The target was an abasic site processing protein from Bacteroidota, possibly a single domain of it.

Target sequence: MCFQTELSLTYTQLENRFNAMFREGADYKSGKYSGFSHPRTPVIANRDPGTLEMMQWGLIPPWAKDTEIKKYTLNARLETLRSKPSFRDSVNRRCLVAASAFYEWQWLDPKGKKKQKYTLKLPGGEAFGLAGLWNTWTDRDTGEVMDTYTIITTEANELMSRIHNSKKRMPVLIDRGHETDWLENGEMVMQNDRLQATQDSQLTIPGKRTRQSTALK

Starting nanobody (VHH) sequence: QVQLVESGGGSVQAGGSLRLSCAASGNTRIVDAYGWFRQAPGKEREGVAALETLDGTTYYADSVKGRFTVSLDNAKNTVYLQMNSLKPEDTALYYCAASTLPLLGGLGKLKLYDYWGQGTQVTVSA

In silico complex, binder last:
């Protein structure tokens, strides 16, 4: 499951890469994003493909009465999203989620007590669009409007099966030449074969009682 | 939609065992988690055990760890709760529940579960 991404590009580099403009006043900051904090990150939605929109990670479906469901909607499984109550109303609201990397953990033991972090990138650090779905949710009590998204995941390829060995999932990287096709008609042409993995040197050693402590999820 | 039907409840003496079954039918491929809940008279409904369908990961309430086991038979779309070393405080109406969203490291709250069975009574006498 994809819960952490990165954008290392400047404002202008993103606009050039996606041939789109940020809205006036957009508060884009490059860096690492954890889906668990529900950050607003740059996306290109099919409603306006010439615009980089700041949308919140964690899709809120139109029938939701509050925002609590966003904790559970960071990813949508390609195999079932058309039937899932949280996603079925958004299947035609397609987006590209801008990223320059994403992260996964490899389990080094059967219980996942030791994990190896990997950074996944395209060659040369090329930015890419992750396939996503979006929805605009309005709070019925306050009138607050929230633009939200989820990242589509699929069964892992050979590389990602070795890295994300616990659940064997990967996000869908849309081929650069087919980004317009995805947005306009939902044609999904993947470029995941081009992924390169870089090992992070972090290693968790469980069972030692020391003053050091590491919180792992 | 998903329908859930529990069975296997009954009366046992303390120290005994029971196995509850939950038959799932309908569009079960959208279910990401099954949960067992229980409600004793005059108490709030509480989580007992849960299972994630993607990889079989299980979670248990502290009060039942080591005594109860949740499992899934994918071929029969049936969730089981094996209850061993039963105590009088395990007396309750037991419910099977299903969520179309994943559990994130725990049993999940009642609100996470969209589909519910009618319940099966478990009575444990001293």
């Amino acid at each position: 499951m994809c819960f952490q991404t990165e954008l290392s590009l400047t404002y202008t580099q993103l606009e050039n890469r996606f041939n789109a403009m940020f809205r006036e006043g957009a508060d884009y900051k490059s860096g690492k994003y954890s889906g668990f904090s529900h950050p607003r990150t740059p996306v290109i939605a099919n409603r306006d493909p010439g615009t980089l929109e700041m949308m919140q990670w964690g899709l809120i479906p139109p029938w939701a009465k509050d925002t609590e469901i966003k904790k559970y909607t960071l990813n949508a499984r390609l195999e079932t999203l058309r039937s899932k109550p949280s996603f079925r109303d958004s299947v035609n609201r397609r987006c590209l989620v801008a990223a320059s990397a994403f992260y996964e953990w490899q389990w080094l033991d059967p219980k996942g007590k030791k994990k190896q972090k990997y950074t996944l990138k395209l060659p040369g650090g090329e930015a890419f669009g992750l396939a996503g779905l979006w929805n605009t949710w309005t709070d019925r009590d306050t009138g607050e409007v929230m633009d939200t998204y989820t990242i589509i995941t699929t069964e892992a390829n050979e590389l990602m099966s070795r890295i994300h060995n616990s659940k064997k999932r990967m996000p869908v990287l849309i081929d650069r030449g087919h980004e317009t096709d995805w947005l306009e008609n939902g044609e999904m042409v993947m470029q995941n074969d081009r992924l390169q993995a870089t090992q992070d040197s972090q290693l968790t050693i469980p069972g030692k009682r020391t003053r050091q402590s590491t919180a792992l999820k | 939609q998903v329908q859930l039907v529990e069975s296997g409840g009954g009366s046992v003496q303390a120290g005994g065992s029971l196995r509850l079954s939950c038959a799932a039918s309908g569009n079960t491929r959208i279910v990401d988690a099954y949960g067992w809940f229980r409600q004793a008279p005059g108490k709030e409904r509480e989580g007992v055990a849960a299972l994630e369908t993607l990889d079989g990961t299980t979670y248990y309430a502290d009060s039942v760890k080591g005594r109860f086991t949740v499992s899934l038979d994918n071929a029969k779309n049936t969730v089981y709760l094996q209850m061993n070393s039963l105590k009088p405080e395990d007396t309750a109406l037991y419910y099977c529940a299903a969520s179309t969203l994943p559990l994130l490291g725990g049993l999940g709250k009642l609100k996470l579960y969209d589909y519910w069975g009618q319940g099966t009574q478990v009575t444990v006498s001293a």

The site lay mostly on helices and loops. Target residues Ile69, Tyr72, Pro85 and Phe87 offered nonpolar surface, accompanied by basic Lys71, Arg77, Lys84 and Lys167 and acidic Asp66 and Glu68. Residues are numbered sequentially along each chain, without an antibody numbering scheme. All structures and binding outcomes described here were computed predictions, not measurements. Each mutant was made from, and compared with, the best design so far, termed the baseline.

## Mutant 1: L101F

L101F replaced a CDR3 leucine that rested against target Ile69 and Tyr72. The mutation was strongly disfavored by the calculation and was discarded. No reliable binding geometry emerged, so new contacts could not be assigned. Phenylalanine is also hydrophobic, but its larger, rigid ring may not have fitted the space.

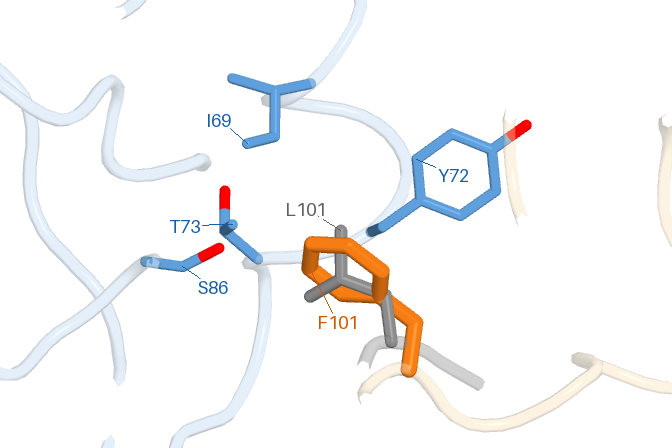
L101F near target Ile69, Tyr72, Thr73 and Ser86, with the old side chain in gray, the new one in orange and target residues in blue. In every panel, a dashed line is a polar contact in that particular model; the description keeps to bonds found in a majority of the models.

## Mutant 2: R29F

In CDR1, R29F removed an arginine that hydrogen-bonded to target Ser83 and the backbone of Glu79. Predicted binding was improved, and this mutant became the baseline. Phe29 lay against Ser83 and made neither hydrogen bond. The benefit may have come from that packing, or from removing a positive charge near target Arg77 and Lys84.

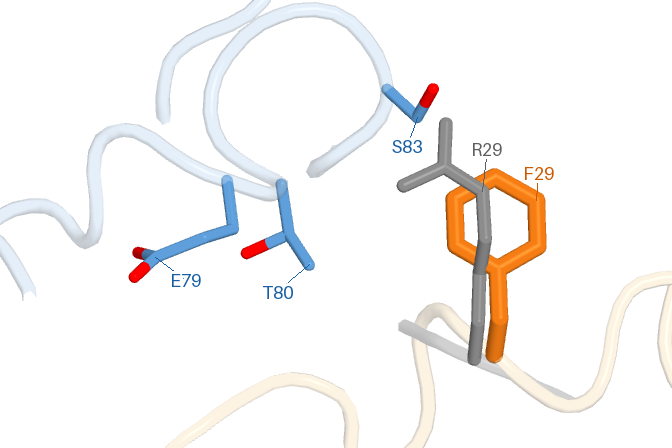
R29F beside target Glu79, Thr80 and Ser83.

## Mutant 3: T58V and L101Y

T58V altered a CDR2 threonine with no persistent target contact, while L101Y replaced the leucine touching target Ile69 and Tyr72. The pair was predicted to destabilize the complex severely, and neither was kept. The nanobody could not be placed with confidence. The resemblance to L101F suggested that an aromatic ring was again responsible, although a contribution from T58V could not be excluded.

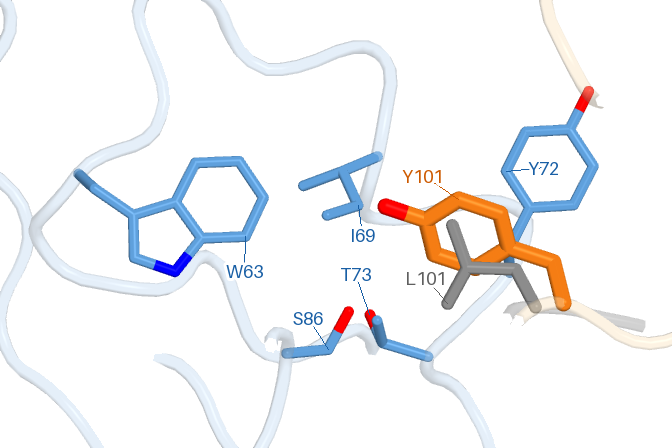
L101Y with target Trp63, Ile69, Tyr72, Thr73 and Ser86.

## Mutant 4: L101G

L101G deleted the side chain that met target Ile69 and Tyr72. Predicted binding was greatly reduced, and the baseline stood. Again, no dependable pose was obtained. Glycine presumably left the nonpolar patch uncovered and loosened the loop. Together with the aromatic substitutions, this implied a need for leucine's particular size and shape.

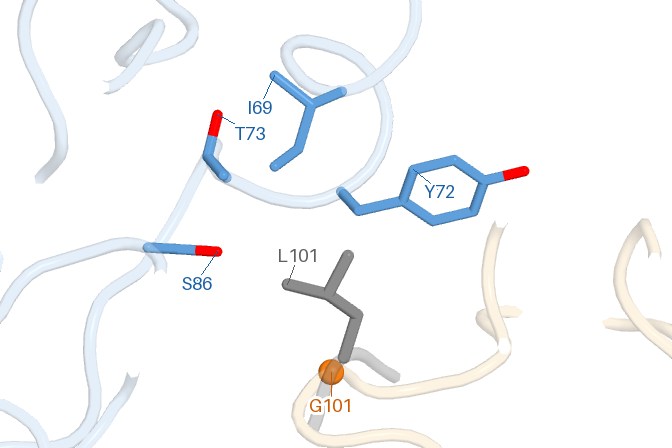
L101G superimposed on the baseline pose, with target Ile69, Tyr72, Thr73 and Ser86.

## Mutant 5: E52D

E52D shortened a CDR2 glutamate that formed a salt bridge with target Lys167 in the baseline. The mutation was predicted to be harmless but offered no advantage, so it was not adopted. Asp52 only grazed Lys167. The bridge thus appeared dispensable, perhaps because binder Asp55 also paired with that lysine.

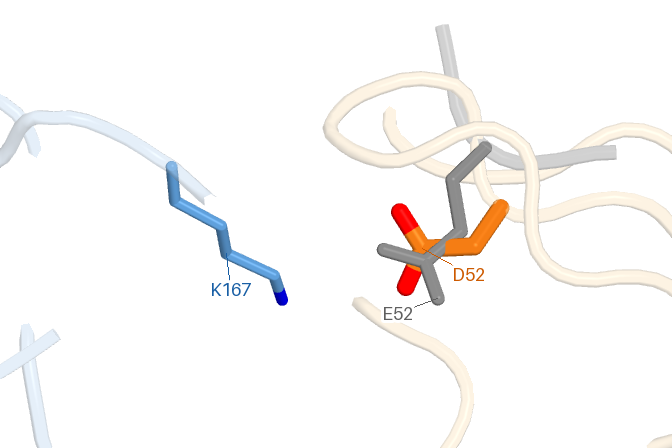
E52D next to target Lys167.

## Mutant 6: G105M

G105M added a long nonpolar side chain to a CDR3 glycine that had no stable contact with the target. The calculation disfavored it, and glycine was retained. Met105 found no lasting partner either, so contacts did not explain the result. The loop may have needed a backbone conformation most accessible to glycine.

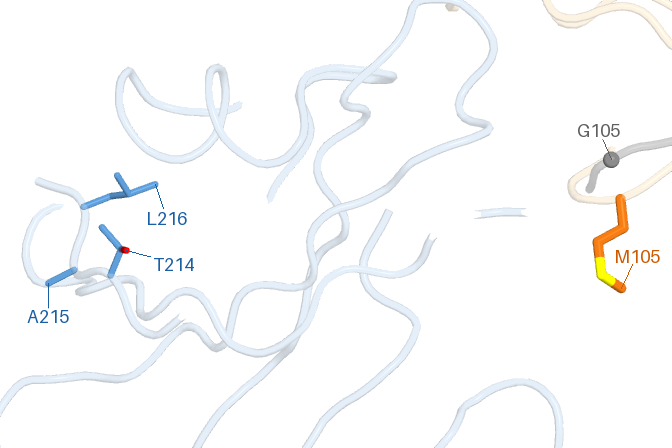
G105M with target Thr214, Ala215 and Leu216.

## Mutant 7: G106D

The neighboring glycine, likewise without a consistent target contact, was given a carboxylate by G106D. This was predicted to stabilize the complex and was carried forward. Asp106 formed a salt bridge with target Lys71, hydrogen-bonded to Tyr72 and packed against it.

The pose also shifted. Binder Leu101 reached target Thr73, and binder Lys109 paired with target Glu68, while target Lys167 lost its bridge to Glu52 and its packing with Asp55. The gains along CDR3 apparently outweighed these losses in CDR2.

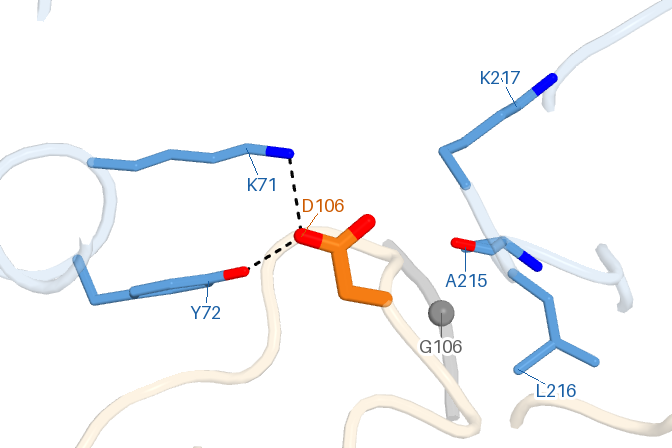
G106D with target Lys71, Tyr72, Ala215, Leu216 and Lys217.

## Mutant 8: G105S

G105S placed a small polar residue just before binder Asp106, where glycine still had no regular target partner. It was predicted to be very harmful and was dropped. Ser105 gained no stable contact, Asp106 lost its salt bridge to target Lys71 and hydrogen bond to Tyr72, and Leu101 lost its contact with target Thr73. Because serine and methionine were both disfavored, glycine probably served to shape the loop and position its neighbors.

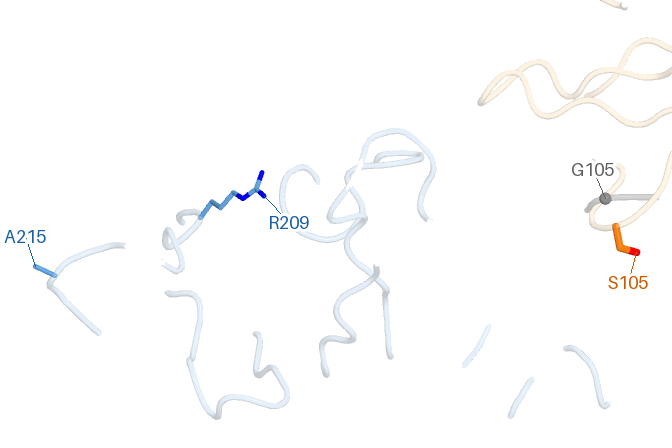
G105S with target Arg209 and Ala215.

## Mutant 9: D32Q and L112I

D32Q neutralized the CDR1 aspartate that bridged target Arg77 and Lys84, and L112I changed the branching of a CDR3 leucine lying against target Tyr72. Predicted binding was sharply reduced, leaving the baseline in place. The modelled pose was too uncertain to interpret. Loss of the two salt bridges was a plausible cause, but so was poorer packing on Tyr72, and neither mutation was examined alone.

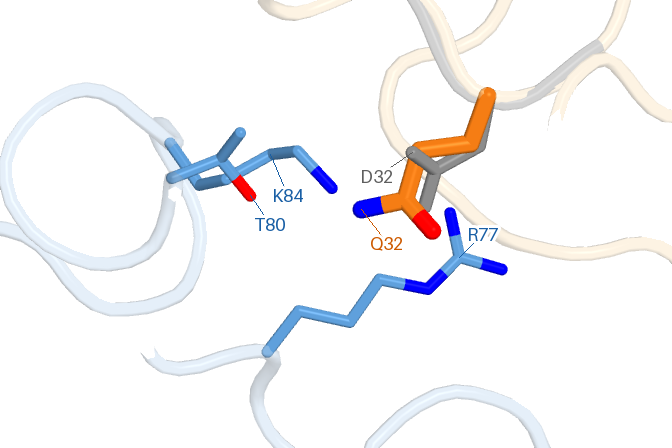
D32Q overlaid on the baseline pose, with target Arg77, Thr80 and Lys84.

## Mutant 10: F29R and D106N

F29R restored arginine where phenylalanine touched target Ser83, and D106N neutralized the aspartate engaging target Lys71 and Tyr72. Together they were predicted to destabilize the complex and were not retained. Arg29 regained its hydrogen bond to the target Glu79 backbone, but Asn106 held no persistent contact, and binder Lys109 parted from target Glu68. The lost CDR3 interactions offered a likely explanation, though this mutant could not separate the two mutations.

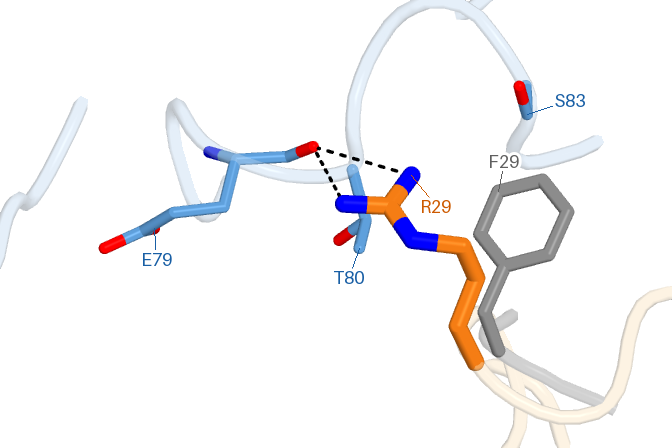
F29R beside target Glu79, Thr80 and Ser83.

## Mutant 11: D106N

D106N alone substituted an amide for the carboxylate that interacted with target Lys71 and Tyr72. The calculation strongly disfavored the change, and aspartate stayed. Asn106 made only marginal contact with Tyr72. Since the two residues are nearly equal in size, the negative charge was probably what mattered. The penalty was larger than when F29R accompanied it, hinting that the effect of position 29 depended on context.

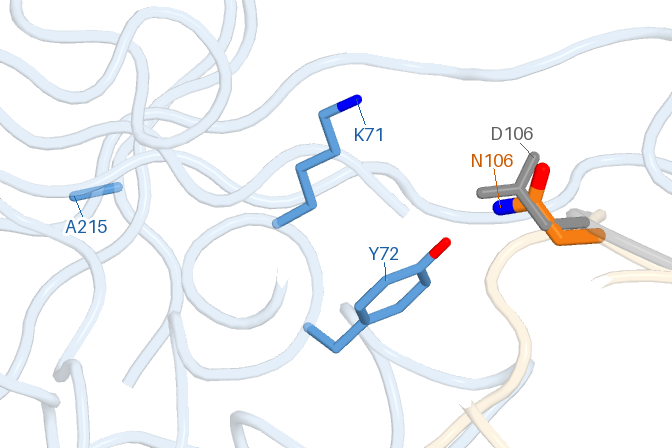
D106N with target Lys71, Tyr72 and Ala215.

## Mutant 12: L107F

L107F enlarged a CDR3 leucine that made no sustained contact with the target. The mutation was predicted to be helpful and entered the baseline. Phe107 did not consistently touch the target either, leaving the gain unexplained by contacts. Better packing within the nanobody was one possibility.

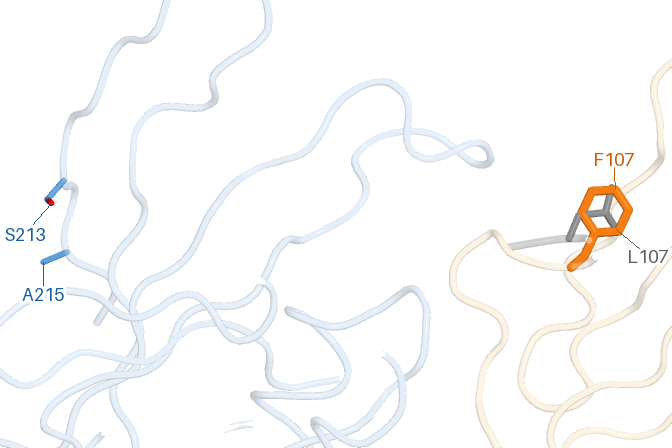
L107F with target Ser213 and Ala215.

## Mutant 13: F29D and T57I

F29D put an acid in place of the ring resting on target Ser83, while T57I replaced a CDR2 threonine lacking a stable target contact. The combination was favored by the calculation and became the baseline. Asp29 only brushed target Arg77 and Thr80, Ile57 had no lasting partner, and binder Asp55 again packed against target Lys167.

The progression from arginine through phenylalanine to aspartate was consistent with an electrostatic preference near the target's basic residues. However, the gain could not be assigned to F29D rather than T57I.

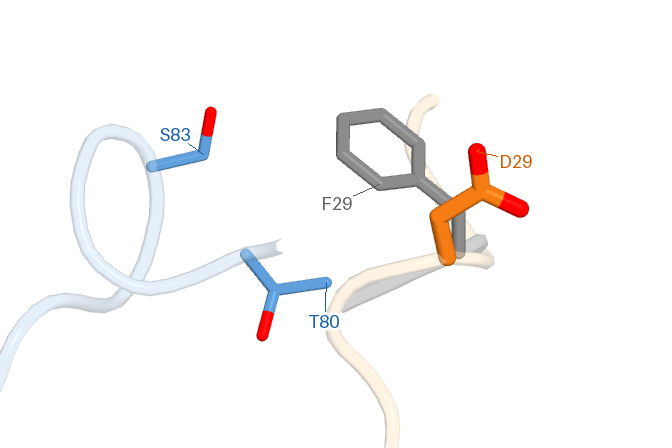
F29D beside target Thr80 and Ser83.

## Mutant 14: I30D

I30D introduced another acid into CDR1, replacing an isoleucine that packed against target Ser83 and Lys84. It was predicted to destabilize the complex greatly and was rejected. Asp30 still touched Ser83 and hydrogen-bonded to it, but no longer contacted Lys84. Binder Leu54 gained contact with target Arg169, while binder Leu101 lost target Thr73. Nonpolar packing against Lys84 seemed more valuable here than an opposite charge, which formed no salt bridge and may have been costly to desolvate.

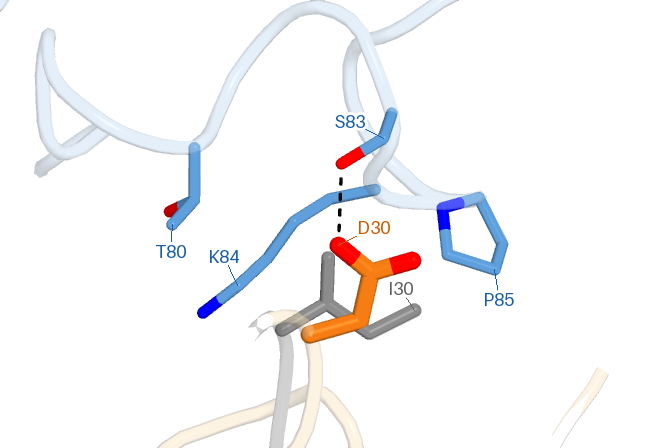
I30D with target Thr80, Ser83, Lys84 and Pro85.

## Final design and interface preferences

Mutant 13 was the best design overall. It carried R29D, T57I, G106D and L107F relative to the starting nanobody, its predicted binding was greatly improved, and its interface was modelled with confidence.

Final sequence: QVQLVESGGGSVQAGGSLRLSCAASGNTDIVDAYGWFRQAPGKEREGVAALETLDGITYYADSVKGRFTVSLDNAKNTVYLQMNSLKPEDTALYYCAASTLPLLGDFGKLKLYDYWGQGTQVTVSA

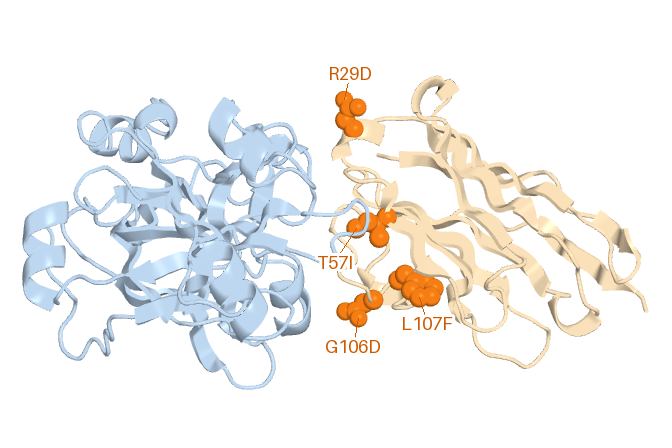
The final complex, with the target in pale blue, the binder in pale orange and side chains differing from the start as orange spheres.

The predictions favored a binder whose CDR3 gathered aliphatic side chains around target Tyr72. Leu101 covered target Ile69, Tyr72, Thr73 and Phe87, supported by Leu104 and Leu112 on Tyr72. Complementary charges surrounded this core: binder Asp106 paired with target Lys71, Asp32 with Arg77 and Lys84, Asp55 with Lys167, Lys109 with Glu68, and Lys111 with Asp66 and Glu68. Of these charges, only that of Asp106 was tested in isolation. Target Lys84 also received nonpolar packing from Ile30 and a backbone hydrogen bond from Thr100.

Away from the firm contacts, the calculation favored glycine at binder position 105, phenylalanine at 107, and Asp29 together with Ile57. It argued against aromatic residues or glycine at 101, methionine or serine at 105, a neutral amide at 106, aspartate at 30, and the combination of D32Q with L112I.